A tyrosine stands out from a helix on this target, a CRISPR-associated protein from Eubacteriales, and with a nearby methionine it forms a hydrophobic patch bordered by charged side chains and exposed backbone. The starting design was a helical minibinder of 66 residues that covered this patch with its first and fourth helices. All structures and effects here come from prediction rather than measurement, and real binding may differ.

Target sequence: MNFINLSNHPSSGWGEEQKQAAKQWGTIIDYPFPEVNAQSSTQNIKELAETIVISVLKKNPSAIMCQGEMTLTYQLVKLFKEKGLTVLAACSERKISETILPDGTYQKKAVFQFVKFREY

Starting binder: MDEGEREEAQQLYDFFKEYLPEDMLQAVFEKAGGDDQPEALWNELQQMSQDEKNELLIQVFKKMDQ

The first mutant, M64->W in the binder's fourth helix, was computed to be strongly favorable. The methionine had rested on the target's Y74, whereas the tryptophan lay against its K78, K81 and E82, whose long aliphatic stems probably suited a broad ring. The pose also shifted: binder E8 gained hydrogen bonds to target T42, while binder Q11 lost those to the backbone of target A38 and S40. This mutant became the incumbent.

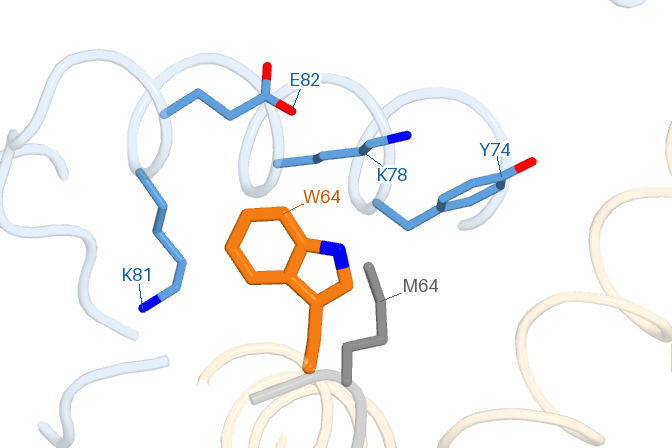
M64->W, with the old side chain in gray, the new one in orange, and target residues Y74, K78, K81 and E82 in blue. Each close-up shows one of several predicted models, with close polar atoms joined by dashes; a bond that most other predictions lack is treated as absent in the text.

F15->L, in the first helix, was predicted to be neutral. Leucine leaned on the target's Y74 as phenylalanine had, with some rearrangement of other contacts, so an aromatic ring seemed unnecessary here. The incumbent kept F15.

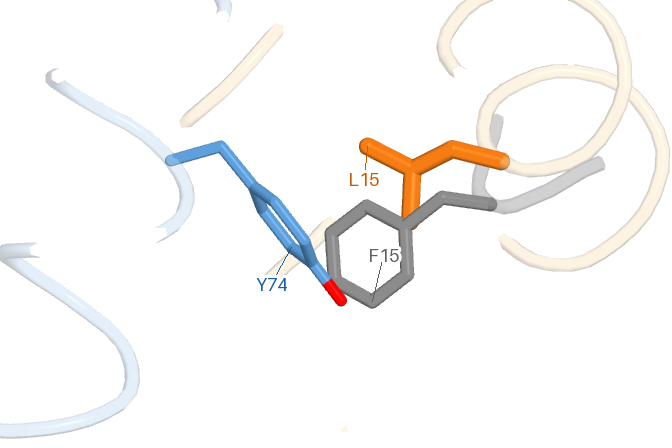
F15->L beside the target's Y74.

For F61->Y, in the fourth helix, the predicted effect was strongly negative. The phenylalanine had nestled among the target's V77, K78, K81 and Y120, and the mutant could not be placed on the target with confidence. The added hydroxyl may have found neither room nor a hydrogen-bonding partner in that pocket.

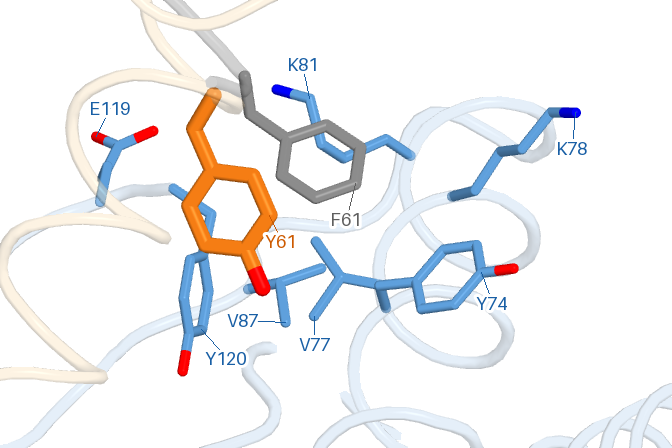
F61->Y laid onto the incumbent's pose, among target residues including V77, K78, K81 and Y120.

Earlier in the same helix, Q50->S was expected to hurt badly. Glutamine had lain against the target's Q67, but serine made no lasting contact, and binder N54 lost its hydrogen bonds to target Q67 and the backbone of target A90. The longer side chain probably helped hold this polar cluster together.

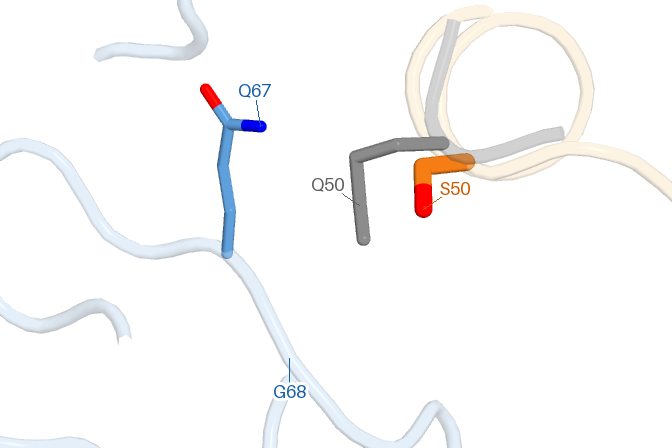
Q50->S near the target's Q67 and G68.

The neighboring replacement D51->L was computed to be highly unfavorable. Aspartate had only grazed the target's A90, C91, S92 and F112, yet leucine left no reliable binding mode. Such light contacts explain little, although the aspartate's hydrogen bond to target S92 in the starting design suggests that this stretch of backbone prefers a small polar partner.

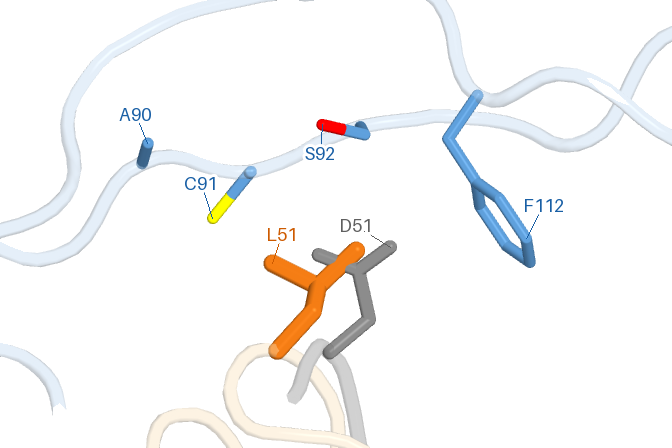
D51->L superimposed on the incumbent's pose, with target A90, C91, S92 and F112.

Q50->L had a large negative predicted effect. Where glutamine had met the target's Q67, leucine offered similar bulk without an amide, and the binder's placement became uncertain. Taken with the serine mutant, this suggested that the position needed polarity as well as reach.

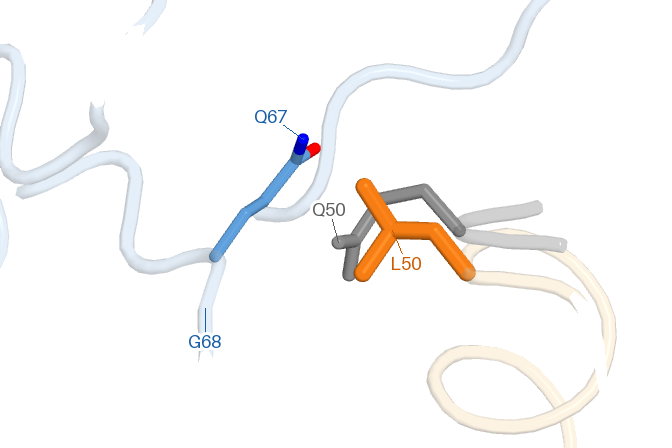
Q50->L with target residues Q67 and G68.

In the first helix, L12->W was expected to hurt considerably. Leucine had touched the target's M70 and Y74, and tryptophan kept both while adding its T71. However, binder E8 lost its packing against target T42 and I45 and its hydrogen bond to the T42 backbone. The larger ring may have gained its extra contact by displacing the preceding turn of helix.

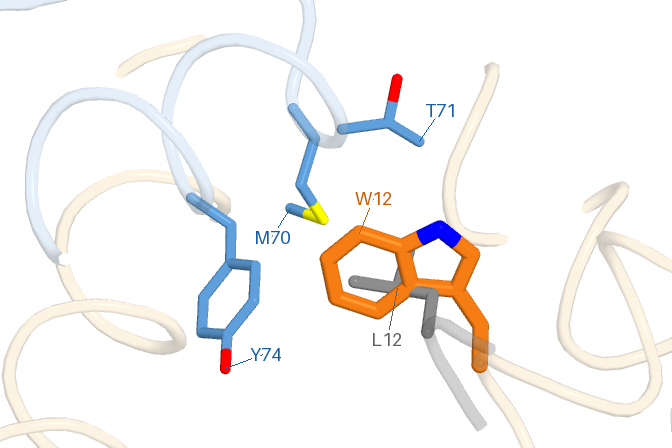
L12->W against the target's M70, T71 and Y74.

The mutant Q50->Y was computed to be very unfavorable. No dependable pose emerged to show what became of the contact with the target's Q67. Tyrosine has both length and a polar tip, so its rigid ring was plausibly the wrong shape for a site that accommodated a flexible amide.

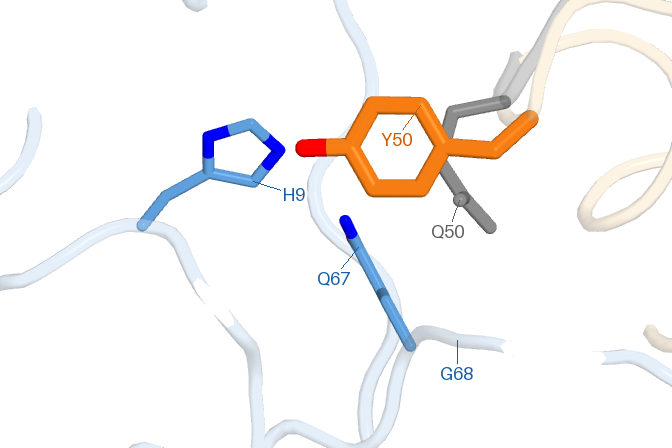
Q50->Y laid onto the incumbent's pose, near target H9, Q67 and G68.

With D65->Y, near the binder's C terminus, the predicted effect was sharply negative. A salt bridge to the target's K81 gave way to simple packing on that lysine, and the binder moved. Its Y19 and V60 came onto target Y74, but its E8 lost the hydrogen bonds to target T42. The new contacts apparently could not compensate for the lost polar pairings.

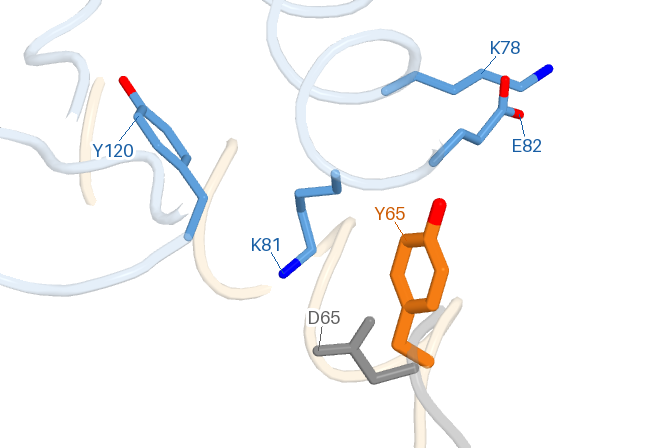
D65->Y with the target's K78, K81, E82 and Y120.

E55->I, in the fourth helix, was expected to hurt a great deal. Glutamate had formed a salt bridge with the target's R118, whereas isoleucine found no consistent partner. Across the interface, binder E8 again lost its hydrogen bonds to target T42, which suggested that the charge pair helped to seat the whole binder.

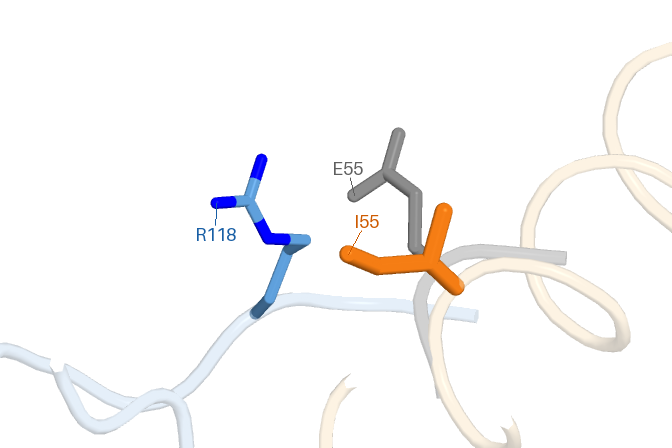
E55->I opposite the target's R118.

D2->T, in the binder's N-terminal loop, was computed to be favorable. Aspartate had merely brushed the target's A38 and Q39, while threonine settled against both and hydrogen-bonded to the A38 backbone. A small neutral side chain probably approached this loop more easily than a well-solvated carboxylate. Although binder F16 and L45 lost touch with target M70, this mutant, carrying both T2 and W64, became the incumbent.

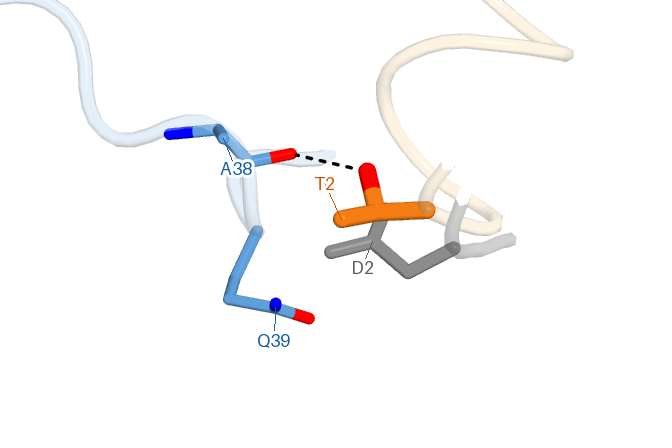
D2->T beside the target's A38 and Q39.

On this new background, D65->Y had a strongly negative predicted effect. The salt bridge with the target's K81 was again reduced to packing, and this time binder T2 and E7 stopped packing against target A38 and T42, respectively. Since the distant losses differed between the two mutants, the missing charge was the likeliest common cause.

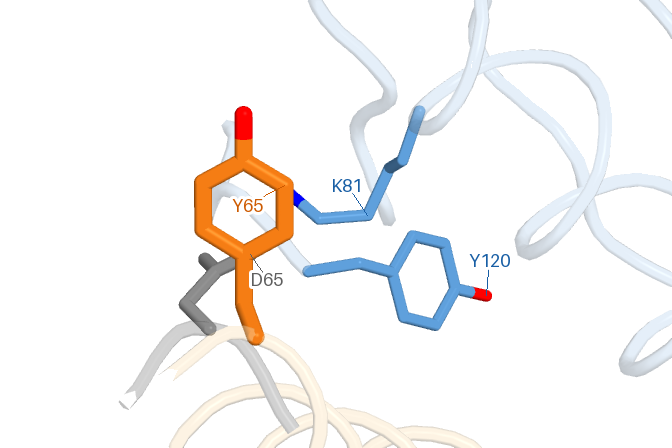
D65->Y near target K81 and Y120.

F61->W was expected to hurt severely. Phenylalanine had fitted between the target's V77, K78, K81 and Y120, but with tryptophan no trustworthy complex was predicted. Both replacements tried here were larger and more polar than phenylalanine, consistent with a snug, nonpolar pocket.

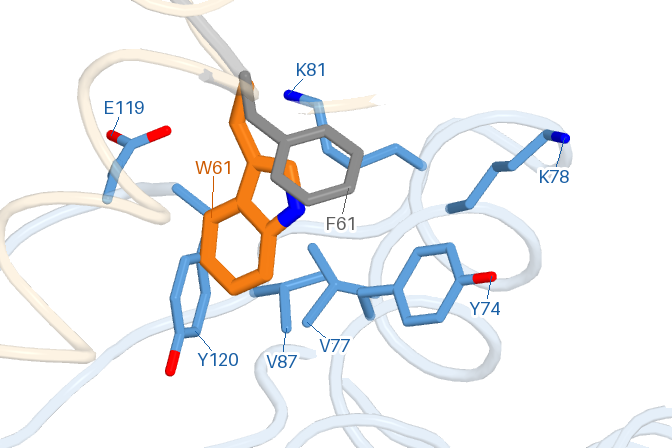
F61->W superimposed on the incumbent's pose, with target residues including V77, K78, K81 and Y120.

In the first helix, E8->Y was computed to be strongly unfavorable. Glutamate had hydrogen-bonded to both the side chain and backbone of the target's T42. Tyrosine kept the packing on target T42, I45 and T71 and reached Y74, but bonded instead to the target's Q75 and T71 backbone. Binder E7 also let go of T42, and binder T2 no longer packed against target A38, so the ring may have drawn this end of the binder away from the target's loop.

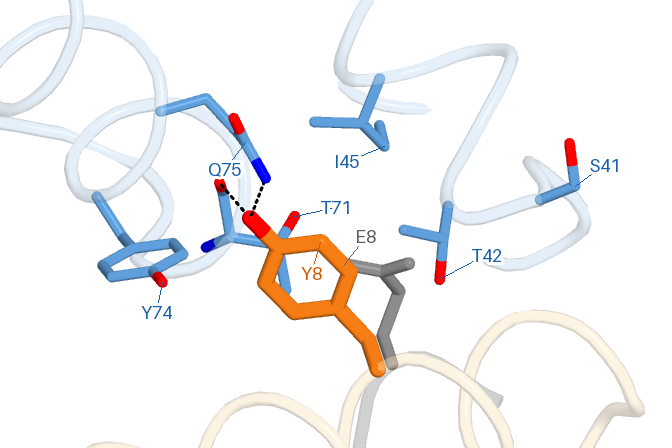
E8->Y among the target's S41, T42, I45, T71, Y74 and Q75.

For E8->R, the predicted effect was positive. Arginine gave up the glutamate's bonds to target T42, but hydrogen-bonded to the target's T71 and to the backbone of its N37, A38 and S40. It also formed a salt bridge with target E69, a like charge that had lain near E8 in the starting design. Binder E5 gained a backbone-to-backbone hydrogen bond with target A38. Unlike tyrosine, the guanidinium group could serve several carbonyls and a carboxylate at once, which probably repaid the loss at T42. The replacement was kept in the new incumbent.

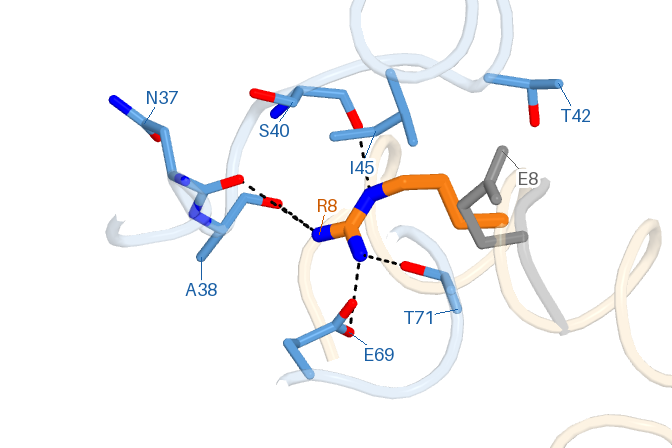
E8->R with the target's N37, A38, S40, T42, I45, E69 and T71.

Made in this incumbent, F15->L was expected neither to help nor to hurt. Either side chain rested on the target's Y74, and a few contacts lost elsewhere, including that of binder W64 with target E82, had no evident cost. Phenylalanine was retained.

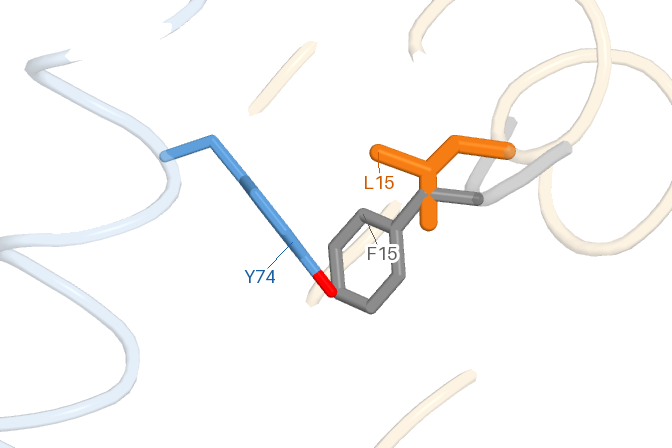
F15->L next to target Y74.

The best design overall therefore combined M64->W, D2->T and E8->R. Relative to the start, the combination was computed to be strongly favorable, and its interface was predicted with confidence.

Final binder: MTEGERERAQQLYDFFKEYLPEDMLQAVFEKAGGDDQPEALWNELQQMSQDEKNELLIQVFKKWDQ

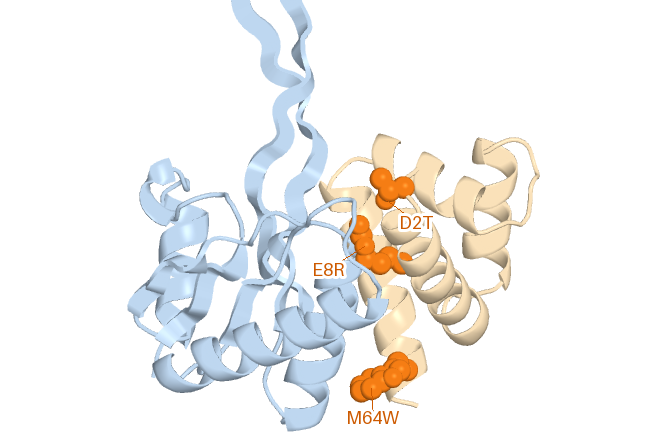
The whole final complex, with the target in pale blue, the binder in pale orange, and the changed side chains T2, R8 and W64 as orange spheres.

The predictions favored a binder that covered the target's M70 and Y74 with moderately sized hydrophobic side chains, including leucines at binder positions 12 and 57 and either phenylalanine or leucine at 15. Phenylalanine at 61 suited the pocket by target V77 and Y120, while tryptophan at 64 suited the adjoining surface of K78, K81 and E82. At the other end, the target's loop from N37 to S40 was best met by threonine at binder position 2 and arginine at 8, the latter also pairing with target E69.

Along the fourth helix, the predictions favored keeping the binder's polar Q50, D51 and N54 against the target's Q67 and nearby strand, with acidic residues at 55 and 65 facing target R118 and K81. They argued against trading those charges for hydrophobic bulk, putting leucine at 50 or 51, shortening the side chain at 50, introducing large rings at 8, 12 or 50, or enlarging the ring at 61.